Interviewer: The target is a Tox-ART-HYD1 domain-containing protein from Gammaproteobacteria.

Target sequence: MSCTRVRHYTNRKGSTAIKESGMIKAQDNNRFYVELANKKPLNQLEAETKYRIKEGRGRDYVETDVPTELLEWKVNPAYHTKELTVKGDVFLKNPEIIQRK

Starting nanobody, numbered sequentially along the chain: QVQLAETGGGLVQPGGARTLSCAASESISSIDWMGWYRQAPGKPRELVAEITRGGRTNYGDSLKGRFTISRDNAANTVNLQMNNLAPEDTALYYCNALNNDGTSRKDYWGQGTQVTVSS

All structures and binding outcomes here are computed predictions, not laboratory measurements.

The first round is Gly54Asn/Thr103Leu/Asp107Ser. Gly54's backbone hydrogen-bonds to target Glu55, Thr103 rests on target Gln27 and Phe32, and Asp107 bonds to and lies against target Tyr79. Would that be an upgrade?

Designer: No, a predicted downgrade. Asn54 bonds to Glu55, and Leu103 gains target His8 and Asp28 but leaves Phe32. Ser107 keeps only its hydrogen bond, and binder Asn58 and Asn96 lose contacts. Those losses may outweigh the gains.

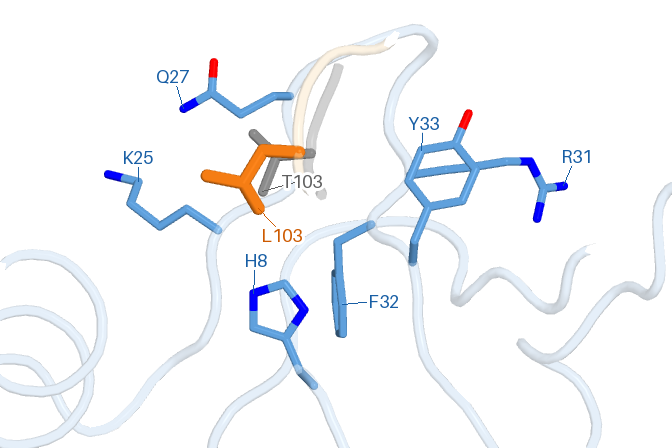
Thr103Leu near target His8, Gln27 and Phe32, with the old side chain gray, the new one orange and target residues blue. Dashes in these pictures mark polar contacts in a single prediction; the text goes by what most predictions agree on, which may be fewer bonds.

Interviewer: Say we engineer in Asp32Trp/Asp101Asn/Thr103Gln. Asp32 touches target Lys54, Asp101 target Arg57, and Thr103 sits as before. Gain, loss, or no real change?

Designer: A predicted loss. Trp32 reaches Glu55, Asn101 stays on Arg57, and Gln103 trades Phe32 for the backbone of target Lys25. Binder Thr52 loses hold of Glu55, perhaps crowded by the tryptophan.

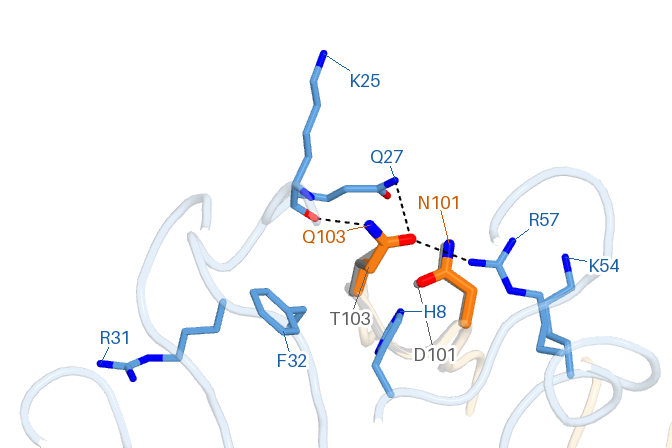
Thr103Gln and Asp101Asn near target Lys25, Gln27 and Arg57.

Interviewer: Tell me if Gly54Asp/Asn96Ser/Leu98Ser compromises predicted binding. Gly54 meets Glu55, while in CDR3 Asn96 bonds to target Arg52 and Tyr79, and Leu98 leans on Arg52.

Designer: Yes, severely in the prediction, with no reliable binding arrangement. Asp54 could repel Glu55, and the serines may be too short to support Arg52.

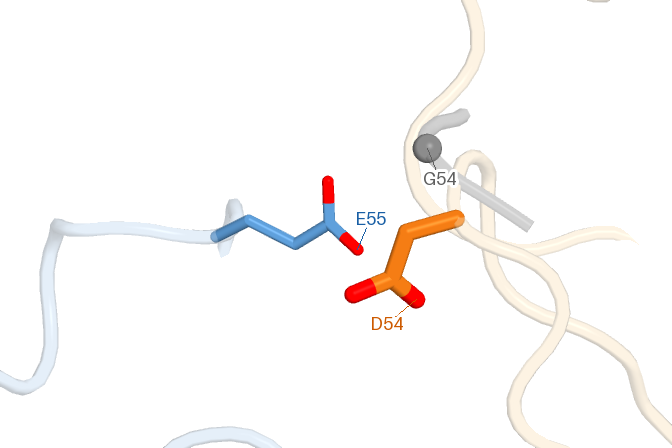
Gly54Asp beside target Glu55.

Interviewer: Is Asn58Arg/Leu98Asn/Thr103Gly expected to hold the target more firmly than the reference, our best design so far? Asn58 touches target Thr49, Leu98 Arg52, and Thr103 Gln27 and Phe32.

Designer: No, far less firmly, as modelled. The complex is too uncertain to read, though losing leucine's hydrophobic surface and loosening CDR3 with glycine could both hurt.

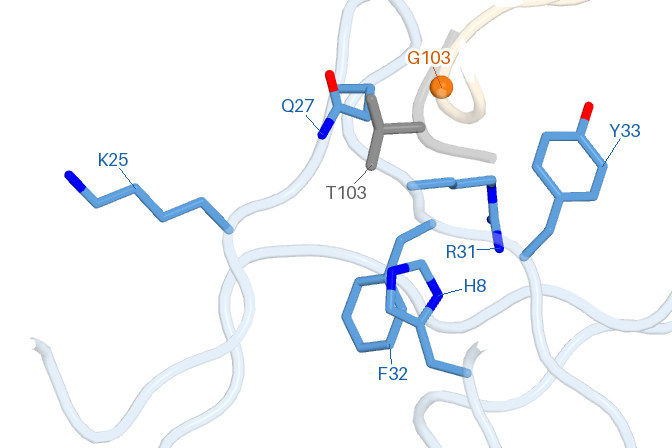
Thr103Gly near target Gln27 and Phe32.

Interviewer: In CDR2, Thr52 and Gly54 bond to Glu55, and Arg53 sits near target Lys54, a like charge. Does Thr52Gly/Arg53Lys/Gly54Ala improve complementarity?

Designer: No, predicted binding worsens sharply, without a dependable structure. Glycine removes the hydroxyl available to Glu55, and lysine presumably leaves the repulsion unrelieved.

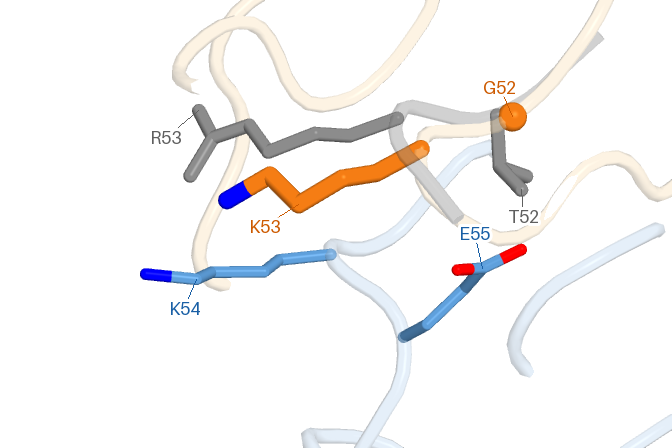
Arg53Lys and Thr52Gly beside target Lys54 and Glu55.

Interviewer: Suppose someone swaps in Arg53His/Arg56Trp/Leu98Ala/Thr103Val. Arg53 neighbours Lys54, Arg56 lies on target Leu45, Leu98 on Arg52, and Thr103 on Gln27 and Phe32. An upgrade?

Designer: No, a large computed downgrade, with no trustworthy placement. Leu98 again loses hydrophobic surface, a possible cause, though the other replacements could contribute.

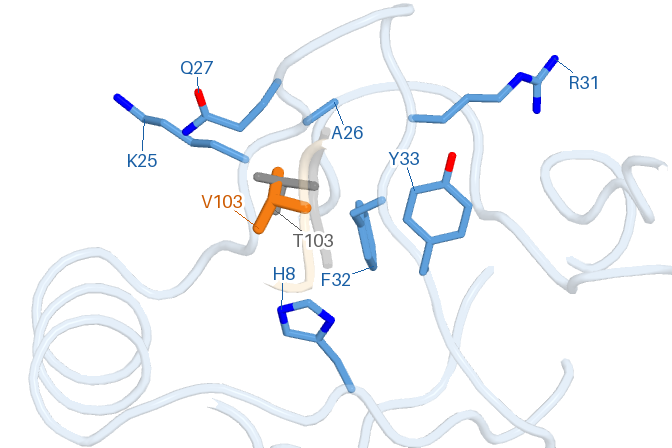
Thr103Val near target Gln27 and Phe32.

Interviewer: Take Thr52Lys/Gly54Asn/Arg56Phe/Asp107Phe, at positions contacting the target's Glu55, Leu45 and Tyr79. Gain, loss, or no real change?

Designer: A heavy predicted loss, and the docking is unresolved. Lysine could pair with Glu55 in principle, but may not fit where a compact threonine does.

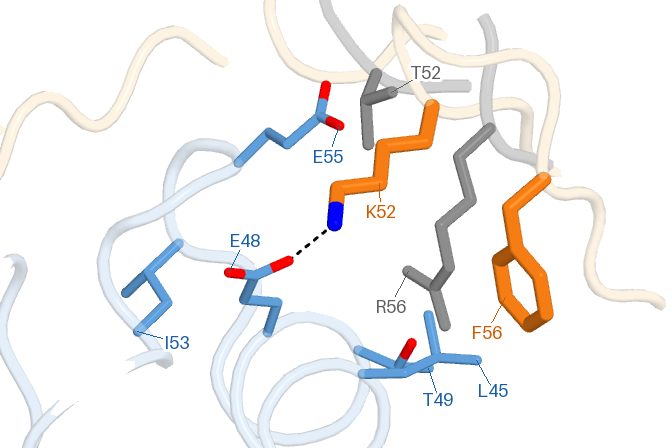
Arg56Phe and Thr52Lys near target Leu45, Glu48 and Glu55.

Interviewer: Does Asp32Glu/Thr52Asn/Thr103Asp/Asp107Ile compromise modelled binding? The old residues touch Lys54, Glu55, the Gln27 and Phe32 pair, and Tyr79, respectively.

Designer: Yes, the model says badly, and offers no credible complex. Isoleucine's side chain cannot hydrogen-bond to Tyr79, and Asn52 may not reproduce threonine's geometry.

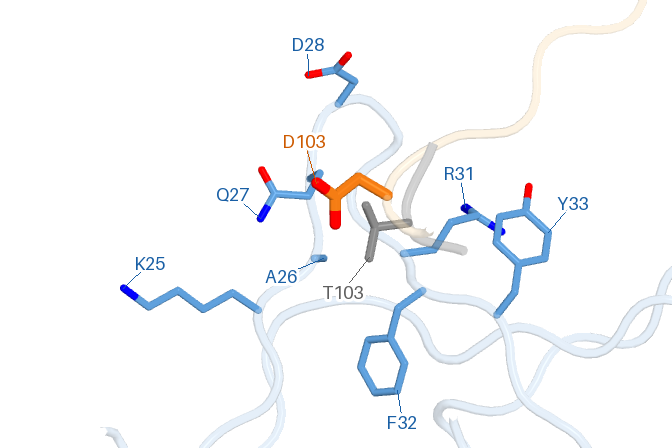
Thr103Asp, laid onto the earlier design's pose, near target Gln27, Asp28 and Phe32.

Interviewer: I'm curious whether Gly54Arg/Asp101Asn/Arg105Lys is predicted to bind more firmly. Gly54 meets Glu55 and Asp101 Arg57, while Arg105 lies against target Tyr33 and Tyr79 and forms a salt bridge with target Glu83.

Designer: Yes, more firmly by prediction, so this becomes the reference. Arg54 keeps the backbone bond and also rests on Glu55, an opposite charge. Asn101 adds a backbone bond to Arg57. Lys105 leaves Tyr79, keeps Tyr33 and Glu83, and bonds to target Asn29. The added contacts probably help, but credit can't be divided.

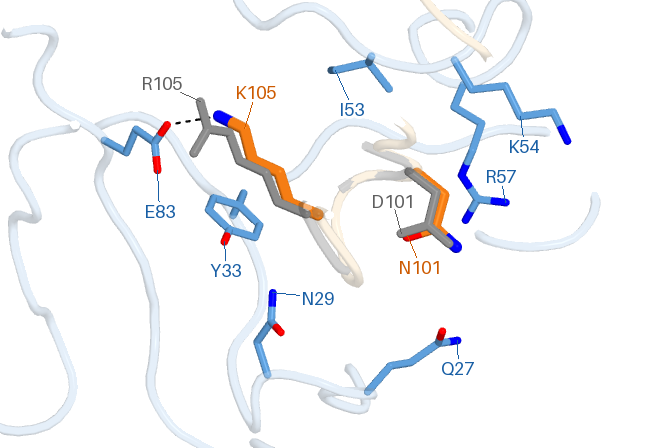
Arg105Lys and Asp101Asn near target Asn29, Tyr33, Arg57 and Glu83.

Interviewer: Does Asp32Asn/Thr52Gln/Asn96Tyr/Asn101Ser improve complementarity? These positions now contact the target's Lys54, Glu55, Arg52 and Arg57, in that order.

Designer: No, computed binding worsens greatly, and no convincing arrangement emerges. Tyrosine may crowd Arg52, and Thr52 is disturbed again.

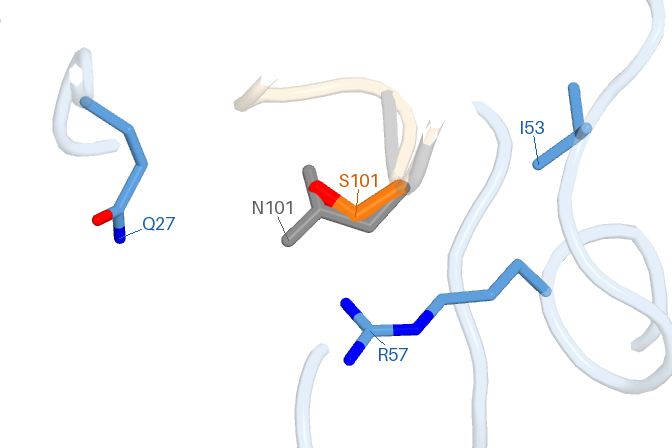
Asn101Ser near target Gln27, Ile53 and Arg57.

Interviewer: Would Thr52Lys/Asn100Asp/Asp107Trp be an upgrade? Thr52 bonds to Glu55, Asp107 to Tyr79, and Asn100 to the backbone of target Tyr51, Arg52 and Lys54.

Designer: No, a steep predicted downgrade, with the placement uncertain. Aspartate lacks asparagine's side-chain hydrogen-bond donor, which the target's backbone may need, although Lys52 is also suspect.

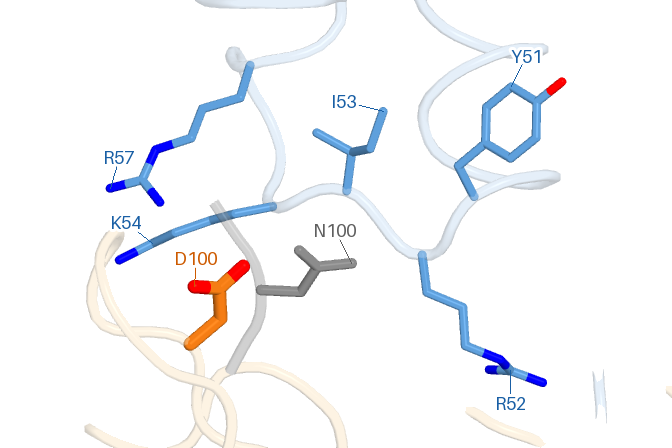
Asn100Asp beside target Tyr51, Arg52 and Lys54.

Interviewer: Say we introduce Gly102Trp/Thr103Ser/Ser104Asp. Gly102 pairs backbones with Tyr33, Thr103 touches Gln27 and Phe32, and Ser104 bonds to target Asp28. Gain, loss, or no real change?

Designer: A predicted gain, and the new reference. Trp102 retains the backbone pairing and nestles among target His8, Tyr9, Tyr33, Val34, Tyr51 and Ile53. Ser103 keeps Gln27, while Asp104 touches Gln27 and the like-charged Asp28. Filling that aromatic, hydrophobic pocket is the likeliest benefit, though it isn't tested alone.

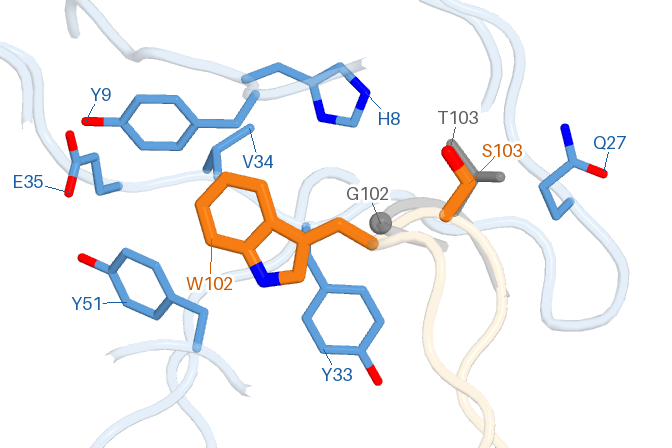
Gly102Trp and Thr103Ser among target His8, Tyr9, Gln27, Tyr33, Val34 and Tyr51.

Interviewer: Tell me if Ile28Val/Met34Ile/Asn99Tyr/Lys106Tyr compromises computed binding. Only Lys106 has a steady target contact, a salt bridge with Asp28.

Designer: It doesn't; it strengthens predicted binding, and all four carry forward. Tyr106 merely grazes Asp28 and Asn29, and the others make no steady contact. Binder Asp104 gains bonds to Asn29, while binder Arg56 loses one to Thr49. The contacts don't clearly explain the gain; loop shape might.

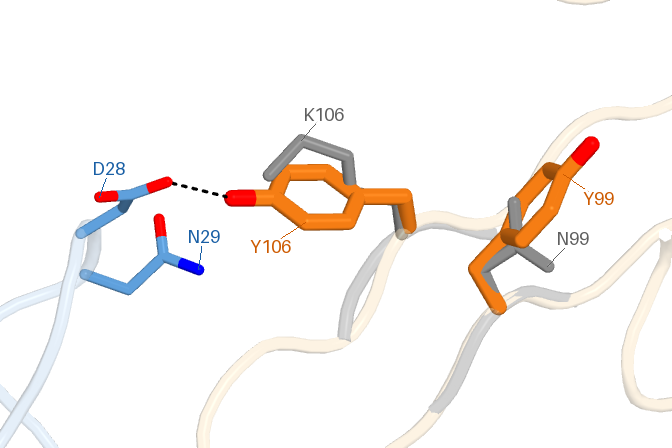
Lys106Tyr and Asn99Tyr, with target Asp28 and Asn29.

Interviewer: Is Trp33Phe/Asp104Ala/Lys105Phe predicted to bind more firmly? Trp33, in CDR1, touches Thr49 and bonds to the backbone of target Arg52 and Ile53. Asp104 bonds to Asp28 and Asn29, and Lys105 pairs with Glu83.

Designer: No, far less firmly in the model. Phe33 still touches Arg52 and Ile53 but has no ring NH to donate, Ala104 disengages, and Phe105 meets Tyr33 and Tyr79 without the salt bridge. Binder Tyr37, Arg56 and Asn96 also lose contacts. Hydrophobic contact apparently can't replace these polar links.

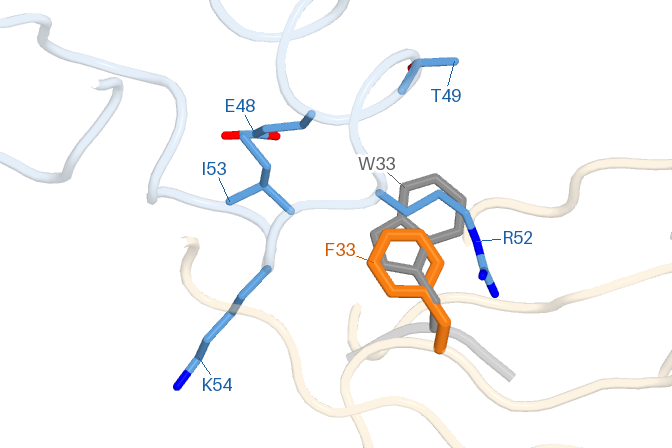
Trp33Phe near target Thr49, Arg52 and Ile53.

Interviewer: Does Arg54Gly/Trp102Gly/Lys105Arg/Tyr106Lys, restoring starting residues, improve complementarity? Arg54 rests on Glu55, Trp102 fills its pocket, Lys105 meets Tyr33 and Glu83, and Tyr106 brushes Asp28 and Asn29.

Designer: No, predicted binding worsens greatly. Gly54 keeps only its backbone bond, Gly102 scarcely reaches Tyr33 and Ile53, Arg105 retains just Glu83, and Lys106 makes no steady contact. The emptied pocket probably matters most, though binder Asn101 and Asp104 lose contacts too.

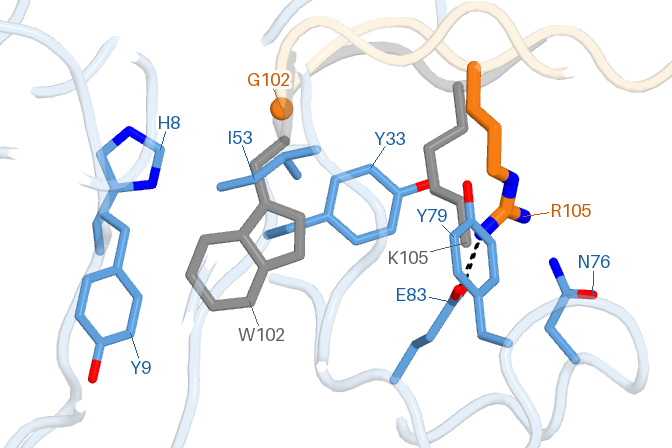
Trp102Gly and Lys105Arg near target Tyr9, Tyr33, Ile53 and Glu83.

Interviewer: Suppose we swap in Asp32Tyr/Asn100Leu/Asp107Ser. Asp32 touches Lys54, Asn100 bonds to the target's backbone, and Asp107 now only skims target Asn76 and Tyr79. An upgrade?

Designer: No, a large predicted downgrade, with no reliable complex. Leucine, like aspartate, lacks the amide donor, which may again be the problem.

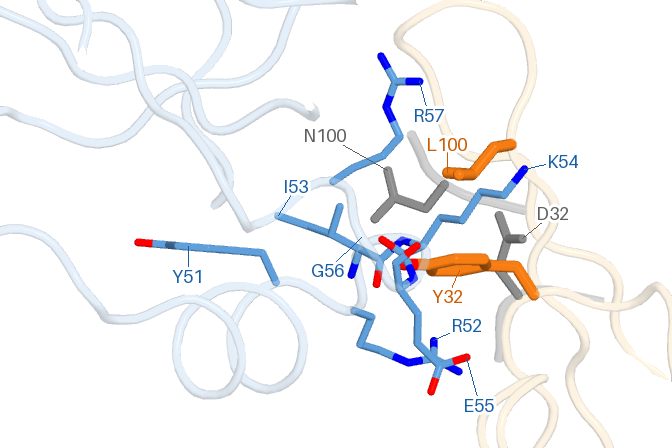
Asn100Leu and Asp32Tyr, laid onto the earlier design's pose, near target Tyr51, Arg52 and Lys54.

Interviewer: Which design comes out best?

Designer: The one combining Gly54Arg/Asp101Asn/Arg105Lys, Gly102Trp/Thr103Ser/Ser104Asp and Ile28Val/Met34Ile/Asn99Tyr/Lys106Tyr. It is predicted to bind far better than the start, with a confidently modelled interface.

Its sequence is: QVQLAETGGGLVQPGGARTLSCAASESVSSIDWIGWYRQAPGKPRELVAEITRRGRTNYGDSLKGRFTISRDNAANTVNLQMNNLAPEDTALYYCNALYNNWSDKYDYWGQGTQVTVSS

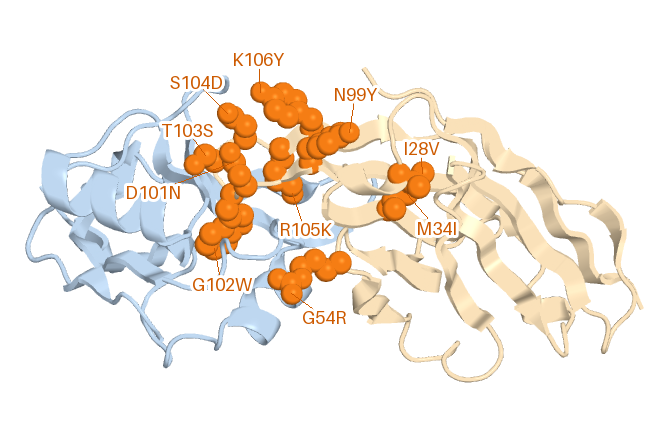
The final complex, target pale blue and binder pale orange, with side chains that differ from the start as orange spheres.

Interviewer: What does this target want from a binder?

Designer: The predictions favor a large aromatic at binder position 102, filling the pocket around target Tyr33. They favor surrounding target Arg52 with the binder's acidic Glu50, hydrophobic Leu98 and hydrogen-bonding Trp33, Asn96 and Asn100. Target Glu55 suits a compact hydroxyl at binder 52, with arginine at 54. Target Glu83 suits a positive charge at 105, and target Asn29 a polar partner at 104. Framework Tyr37 and Trp109 cover target Tyr79.

They argue against replacing binder Thr52 or Asn100, shrinking Leu98 or Trp102, and trading polar links for hydrophobic side chains. Since replacements always come in groups, each of these preferences remains an inference.